# A nanobody against an S4 domain protein, substitution by substitution

Our target is the RNA-binding S4 domain-containing protein from Sphingomonadales: MRLDRFLWFARLVKTRSAAQALAEGGLLRIDGRRIERAHCPVRPGVVVAFPRHGRVLVLRVLALPRRRGPPAEAAESYQLLEPAPPVPVDGAGQPA

We start from this nanobody, numbered sequentially along its chain: EVQLLESGGGEVQPGGSLRLSCAASGFTFSSSIMSWYRQAPGKQREWVSTILSSGSTTYAESVKGRFTISRDNAKNTLYLQMSSLRAEDTAVYYCAKIEKVKVEPDPTEPSKLYWGQGTLVTVKP

The predicted pose of the binder on its target:
């Protein structure tokens, strides 16, 4: 399923063009990899990250919705995860 | 209060099968999102499979085609049928309830997970 369609059907963006803007701006990541195209394929189980309303939204895809359904249906499509944990201060962590 | 009680773990030989069960109480099971997770020794807990309230199912790539998640809403029970088991499948398996995101996802309020105590599955080398 295309990433832009998933974001639209799951009600994670208000317009399909907003999903395209996120991808073209380099603001979307799948499993930690930056995505440059809105039509990038999405599978269940991948972790998607992008900025939303001034914060980073991190989610796991639980299902690929077949339509932009009601909010309750859309909310079942993903599990909202905690943002990346802080880098440990006692030594082993490295930024990539 | 959400309660999840797993059972059905044990030792099995490679290529063998097990069925895990999870008895659920304290919530409306038929409208819930249910999942299995597992944690191998020395590893982080990892997602295995999810079943939606609709009955739609999804699987991690490592288990797809070998594991089947199912639910019996009349018995408030979640199942994981595991087949073609491998040594890599050795882990504590956890039943989980995933709380749905409300109307607007809020990254300061991640999806709440409710966990069972786990059941150990050991696949002999």
């Amino acid at each position: 399923m295309r990433l832009d369609r998933f974001l639209w059907f799951a009600r994670l963006v208000k317009t399909r063009s907003a999903a395209q803007a996120l991808a073209e701006g380099g603001l979307l990541r799948i499993d930690g990899r930056r995505i440059e195209r809105a039509h990038c394929p999405v599978r269940p189980g991948v972790v998607v990250a992008f900025p939303r309303h001034g914060r980073v939204l991190v989610l796991r895809v639980l299902a690929l919705p077949r339509r932009r359904g009601p909010p309750a249906e859309a909310a079942e499509s993903y599990q909202l995860l905690e943002p990346a944990p802080p880098v440990p201060v006692d030594g082993a962590g490295q930024p990539a | 209060e959400v309660q999840l009680l797993e059972s059905g773990g044990g030792e099995v030989q490679p290529g063998g099968s097990l069925r895990l069960s999870c008895a659920a109480s304290g919530f409306t099971f038929s409208s819930s999102i249910m999942s299995w997770y597992r944690q191998a020794p020395g590893k982080q807990r990892e997602w295995v499979s999810t079943i939606l309230s609709s009955g739609s199912t999804t699987y991690a790539e490592s288990v797809k085609g070998r594991f089947t998640i199912s639910r019996d809403n009349a018995k408030n029970t979640l199942y994981l049928q595991m087949s073609s088991l491998r040594a890599e499948d050795t882990a504590v398996y956890y039943c989980a309830k995933i709380e749905k995101v409300k109307v607007e996802p809020d990254p300061t309020e991640p999806s709440k997970l409710y966990w069972g105590q786990g059941t150990l599955v050991t696949v002999k080398p």

Every structure and every effect on binding here is computed rather than measured.

## CDR3 and its neighbors

Our first trial is P105G+S111P. The binder's P105 rests against the target's R52, L57, Y78 and L80, and its backbone hydrogen-bonds to R52. The binder's S111 lies against target Q79 and L80, bonding to the L80 backbone through both its own backbone and its hydroxyl.

Predicted affinity is far lower, and no reliable bound arrangement emerges. Glycine may loosen the loop, and proline lacks both the hydroxyl and the backbone NH, but we cannot separate their effects.

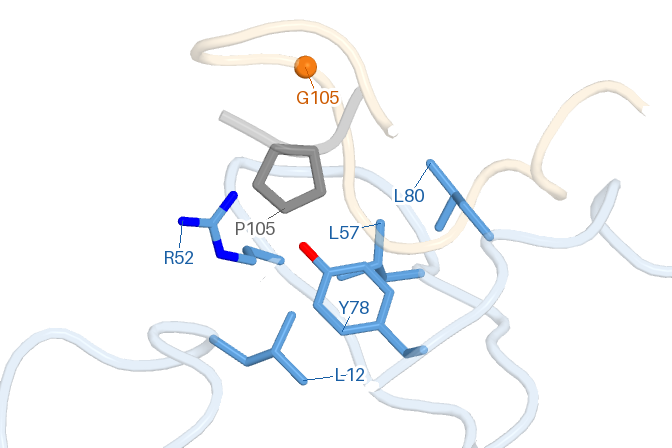
P105G laid onto the earlier design's pose, with the old side chain in gray, the new residue in orange and target L12, R52, L57, Y78 and L80 in blue. Only one of the repeated predictions is pictured each time, with dashes for its possible hydrogen bonds; only those that persist from model to model count as bonds in the text.

Next, take V101L+E109W. In the binder, V101 sits against target Y78 and L80, while E109 only grazes L80. Computed binding goes down sharply, and the nanobody can no longer be placed with confidence. Both side chains grow, so crowding is a plausible cause.

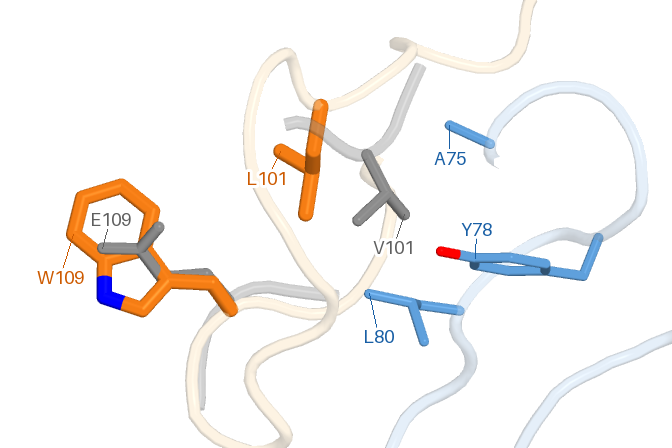
V101L+E109W beside target A75, Y78 and L80.

Now consider L113N, at a binder leucine that just brushes target Q79. This substitution is expected to help, and the variant becomes the best design so far. The asparagine hydrogen-bonds to Q79, although binder P105 loses its backbone bond to target R52. Pairing one amide with another probably makes better use of this spot.

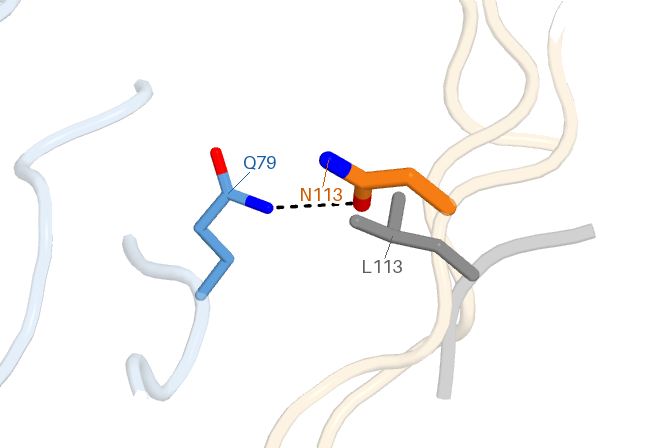
L113N beside target Q79.

With N113 in place, we try T108N, where the threonine is now only lightly in contact with target R55. Predicted affinity is about the same. The asparagine does hydrogen-bond to R55, but perhaps that merely replaces bonds to water. We keep the threonine.

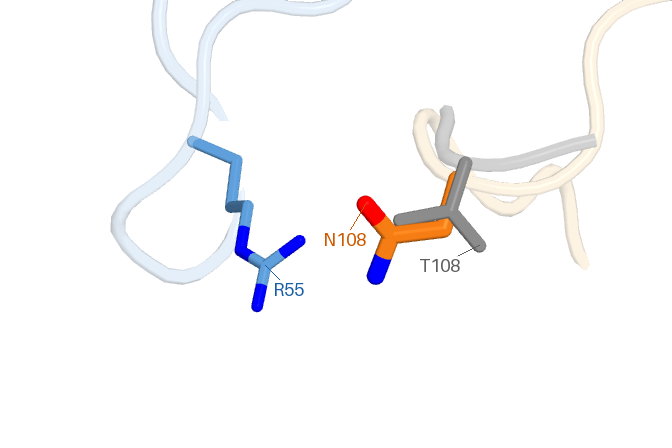
T108N beside target R55.

I33H+I98N changes a CDR1 isoleucine that leans on target E76 and a CDR3 isoleucine that leans on target Q79. The pair is strongly disfavored by the calculation. With no dependable pose to inspect, we can only suspect that these polar groups give up the packing without finding suitable partners.

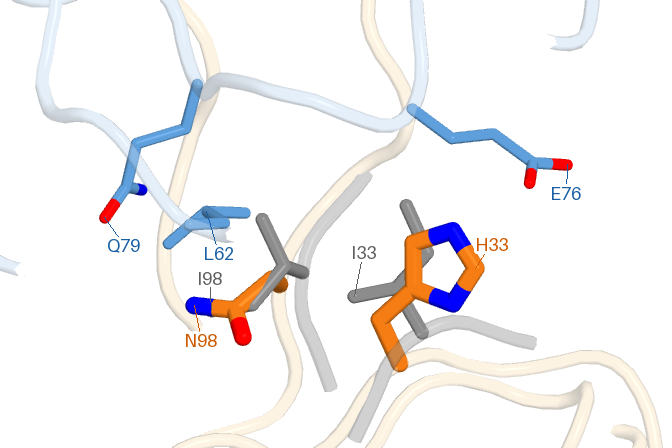
I33H+I98N with target L62, E76 and Q79.

## The CDR3 tip and the CDR2 flank

What about P107M? This binder proline nestles against the target's R55 and L57. The variant is expected to be a weaker binder than the best design so far.

Methionine hardly reaches R55, and the nanobody shifts. Its framework gains contacts with target R43 and R60, but its V101 leaves target Y78 and its E104 loses a salt bridge to target R52. The proline ring may help hold the loop in shape.

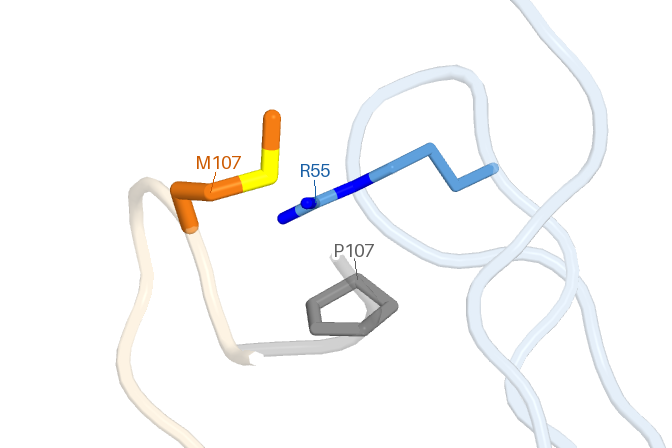
P107M near target R55, with the old binder laid onto the new pose.

In V101S+E104G, we replace a valine touching target Y78 and Q79, and a glutamate that forms a salt bridge with target R52 and a hydrogen bond with H53. Computed binding is essentially unchanged, and neither substitution is kept.

The serine lies against target Y78 and L80 and bonds to the L80 backbone, while the glycine only skims R52. The new bond may offset the losses, or the salt bridge may be worth little.

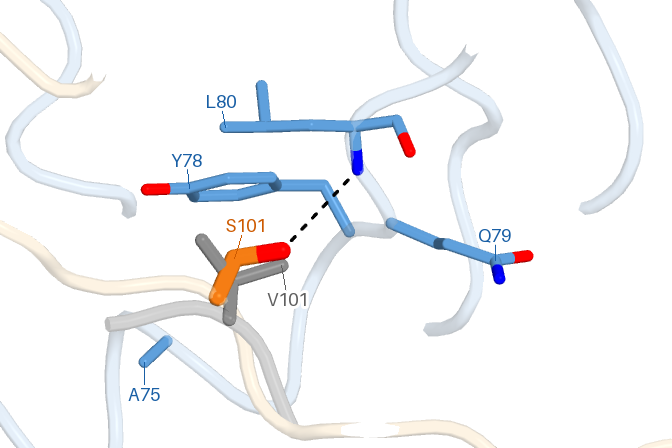
V101S with target A75, Y78, Q79 and L80.

Y59R takes us to CDR2, to a tyrosine with no lasting target contact. The calculation has no real preference, so tyrosine stays. Arginine finds no steady partner either, which probably explains the result. The pose does move, with binder D106 taking over from E104 in the salt bridge to target R52.

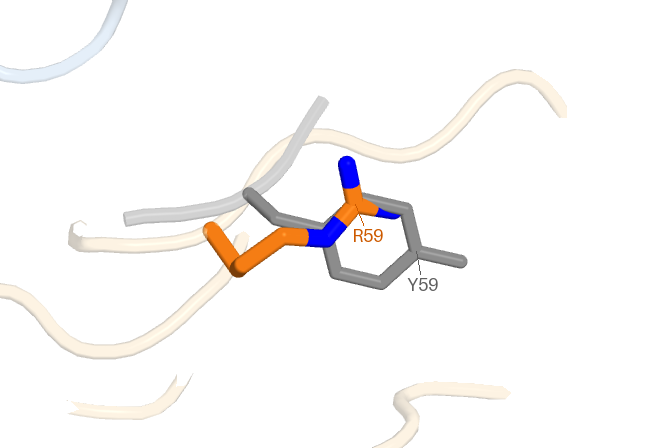
Y59R, with no target residue close enough to be drawn.

Back in CDR3, E104Q+P107R alters the glutamate that meets target R52 and H53 and the proline that meets R55 and L57. Predicted affinity is lower.

In a shifted pose, the glutamine has a backbone hydrogen bond to R52, and the new arginine has no stable contact. Making the loop more positive beside the target's arginines may be unfavorable, and losing the proline could matter too.

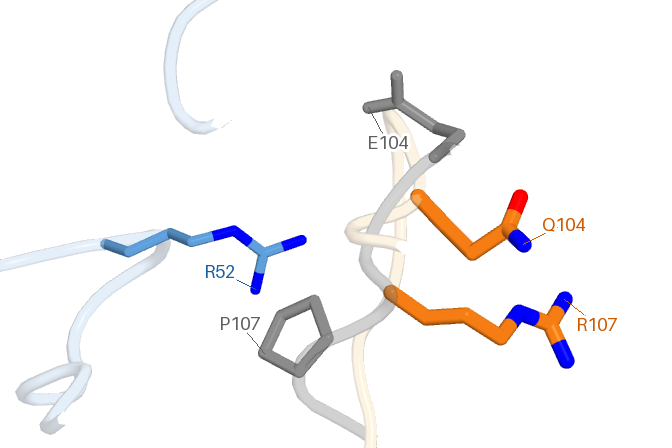
E104Q+P107R near target R52, with the old binder laid onto the new pose.

## Along the target's E76 to E82

Consider I33R+I98E, at the isoleucines that contact target E76 and Q79, respectively. Computed binding stays roughly level, and the best design so far stands.

The new contacts look attractive. The arginine forms a salt bridge with E76, touches target L62 and bonds to the target backbone at A75, E76 and Y78, while the glutamate bonds to Q79. But the pose shifts, and binder S53 loses its hydrogen bond to E76. Such losses, with the cost of stripping water from charges, may cancel the gains.

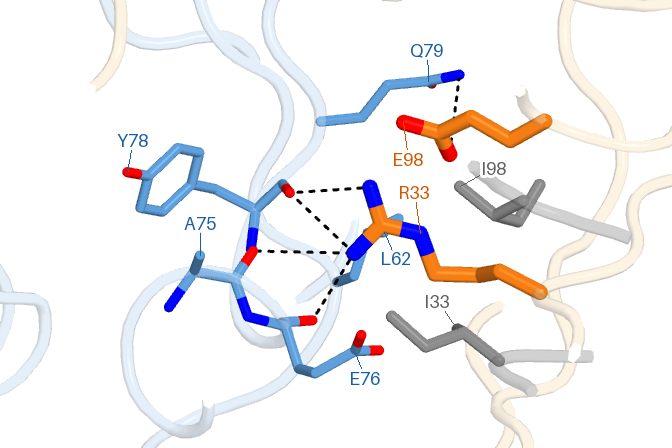
I33R+I98E with target L62, A75, E76, Y78 and Q79.

I33K+N113Y replaces that same isoleucine beside target E76, along with the asparagine bonded to target Q79. This is expected to hurt a great deal, and no convincing complex is found. Tyrosine may be too bulky, or lysine unable to reproduce arginine's hydrogen bonds; the trial cannot tell us which.

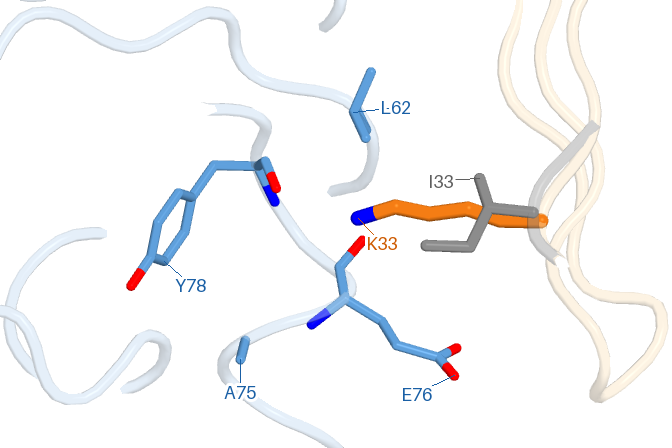
I33K laid onto the earlier design's pose, with target L62, A75, E76 and Y78.

Then comes V101S+S111A. The valine contacts target Y78 and Q79, and the serine holds the target's L80 backbone through its own backbone and its hydroxyl. Predicted affinity hardly moves, so we leave the pair behind.

Binder A111 retains the backbone-to-backbone bond, and binder S101 bonds to the target backbone at Y78 and L80. The hydroxyl at 111 therefore seems dispensable, at least with serine at 101.

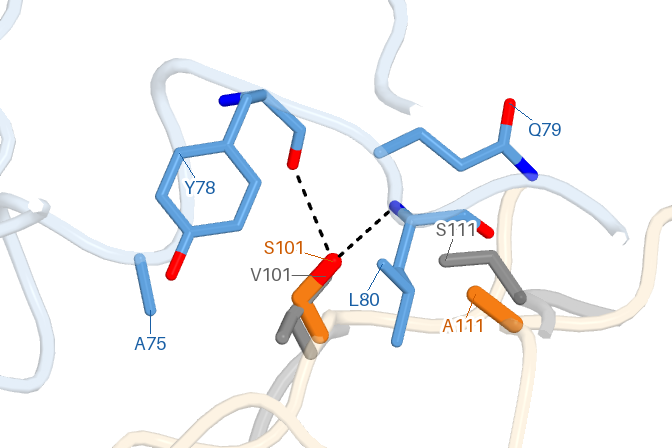
V101S+S111A with target A75, Y78, Q79 and L80.

T58S+P110L spans CDR2 and CDR3. The threonine fits against target P44 and A63 and bonds to the L62 backbone, while the proline rests on target L81 and E82. Here computed binding goes down.

Serine keeps the hydrogen bond but loses A63, and leucine keeps E82 but loses L81. Either loss of nonpolar contact could be responsible.

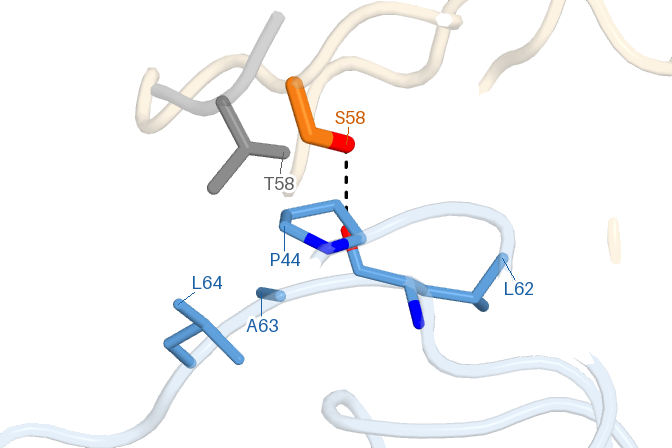
T58S with target P44, L62, A63 and L64.

## CDR3 facing the target's R52 and its helix

We turn to D106W+N113I. The binder's aspartate makes only glancing contact with target R55 and L80, and its asparagine hydrogen-bonds to target Q79. The pair is favored by the calculation, and we carry both substitutions forward.

Tryptophan settles against target L12, R52, H53 and L57, while isoleucine scarcely meets Q79. The pose shifts: binder V103 reaches A74 and A75 in the target's helix, and binder E104 gives up its salt bridge to R52. A broad aromatic ring suits leucines and the flat faces of arginine and histidine, so it may supply the gain, though it is never tested alone.

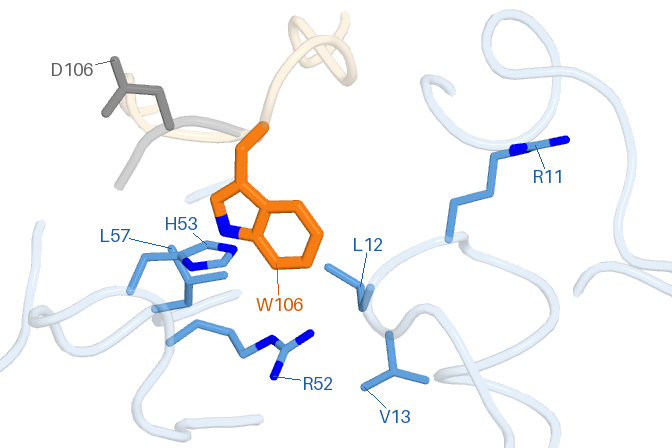
D106W with target R11, L12, V13, R52, H53 and L57, the old binder laid onto the new pose.

On that background we try Y59F+K100A. The tyrosine has no steady partner, while the lysine lies along target E76 and forms a salt bridge with it. Predicted affinity is higher, making this the best design so far.

Alanine tucks against target A75, and the neighboring binder V101 gains a backbone-to-backbone hydrogen bond with A75. Phenylalanine just grazes target P44. A small residue at 100 may let the loop approach the helix, but we cannot rule out a contribution from position 59.

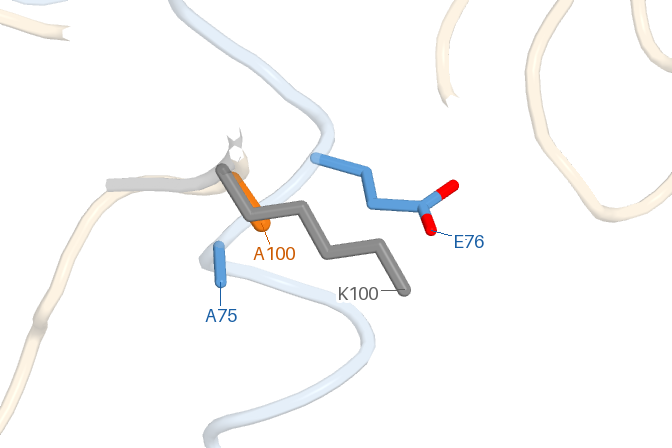
K100A with target A75 and E76.

## Around the target's Q79 and L80

I113L exchanges an isoleucine that lightly touches target Q79 for its isomer. The result is expected to be a weaker binder, so isoleucine stays.

Leucine touches Q79 just as lightly, and the local contacts do not explain the difference. Farther away, binder L52 trades target A63 and E76 for L62, and binder W47 loses target P44, which suggests an indirect effect on how the nanobody sits.

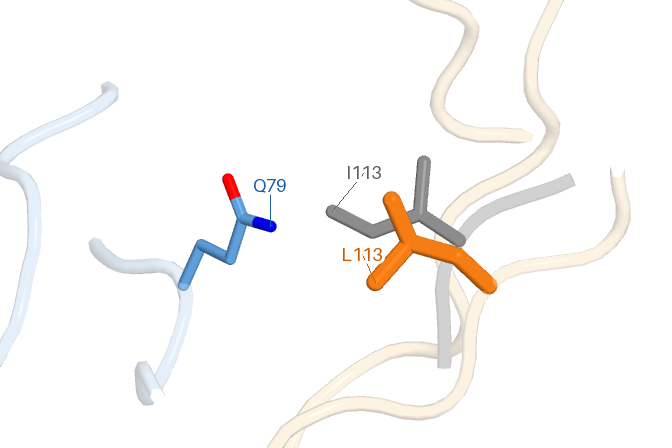
I113L beside target Q79.

Now take P107M+E109M. In the best design so far, the proline only skims target L12, L57, Y78 and L80, and the glutamate skims L80. Computed binding goes down steeply, with no trustworthy pose. Such faint contacts hardly account for that; a disturbed loop shape seems more likely, and would fit the other replacements of P107.

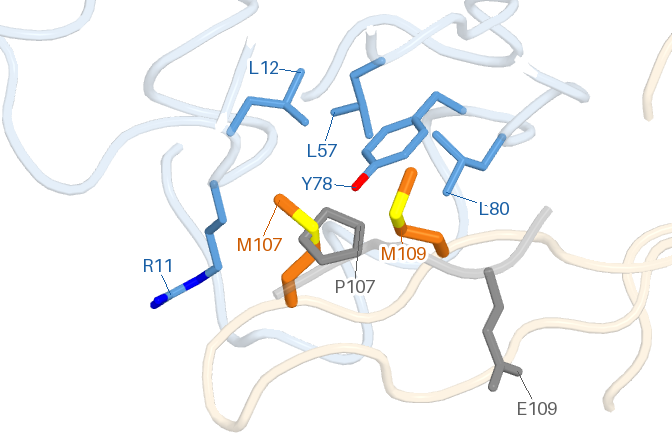
P107M+E109M laid onto the earlier design's pose, with target R11, L12, L57, Y78 and L80.

I33P+S111W changes the isoleucine against target E76 and the serine that touches target Q79 and bonds to the L80 backbone. Predicted affinity is much lower, and the placement of the nanobody becomes uncertain. Proline could distort the end of CDR1, and tryptophan may not fit where the backbones meet.

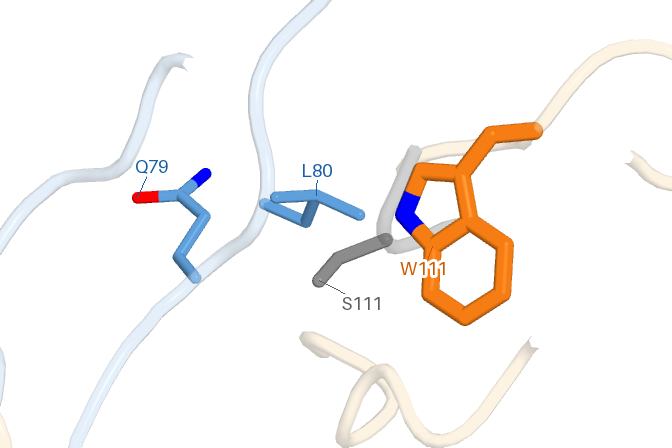
S111W laid onto the earlier design's pose, with target Q79 and L80.

## The interface as a whole

The best design overall differs from the start by Y59F+K100A+D106W+L113I, and its predicted affinity is far higher. Here is its sequence: EVQLLESGGGEVQPGGSLRLSCAASGFTFSSSIMSWYRQAPGKQREWVSTILSSGSTTFAESVKGRFTISRDNAKNTLYLQMSSLRAEDTAVYYCAKIEAVKVEPWPTEPSKIYWGQGTLVTVKP

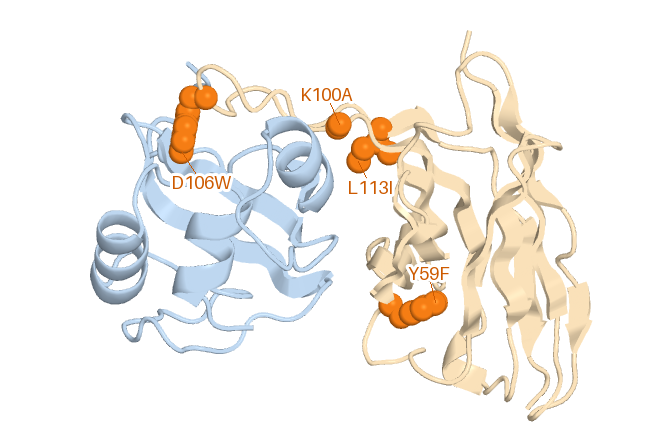
The whole final complex, with the target in pale blue, the binder in pale orange and the side chains that differ from the start as orange spheres.

So what does this target want? The predictions favor a CDR3 that lies close to the target's backbone. In the confidently modelled final complex, a small A100 sits against target A75, while binder V101 and S111 make backbone-to-backbone bonds with target A75 and L80. Valine or serine serves at 101, and alanine is tolerated at 111 alongside S101. The large aromatic W106 covers target L12, R52 and H53, and in its company isoleucine is preferred to leucine at 113.

Around that loop, the favored design keeps nonpolar contacts: binder I33 and L52 on target E76, I98 on target L62 and Q79, W47 on target P44, G45 and R60, T58 on target P44 and A63, and P110 on target L81 and E82. Polar links run from binder Y37, S53 and E61 to target Q79, E76 and R43, respectively, though no trial varies those positions.

The predictions argue against replacing the binder's CDR3 prolines, most directly P107. They also disfavor proline or bulk at 111, although that evidence comes from paired substitutions. And they give little reason to chase salt bridges or side-chain hydrogen bonds for their own sake: on this surface, close fit and loop shape appear to matter more.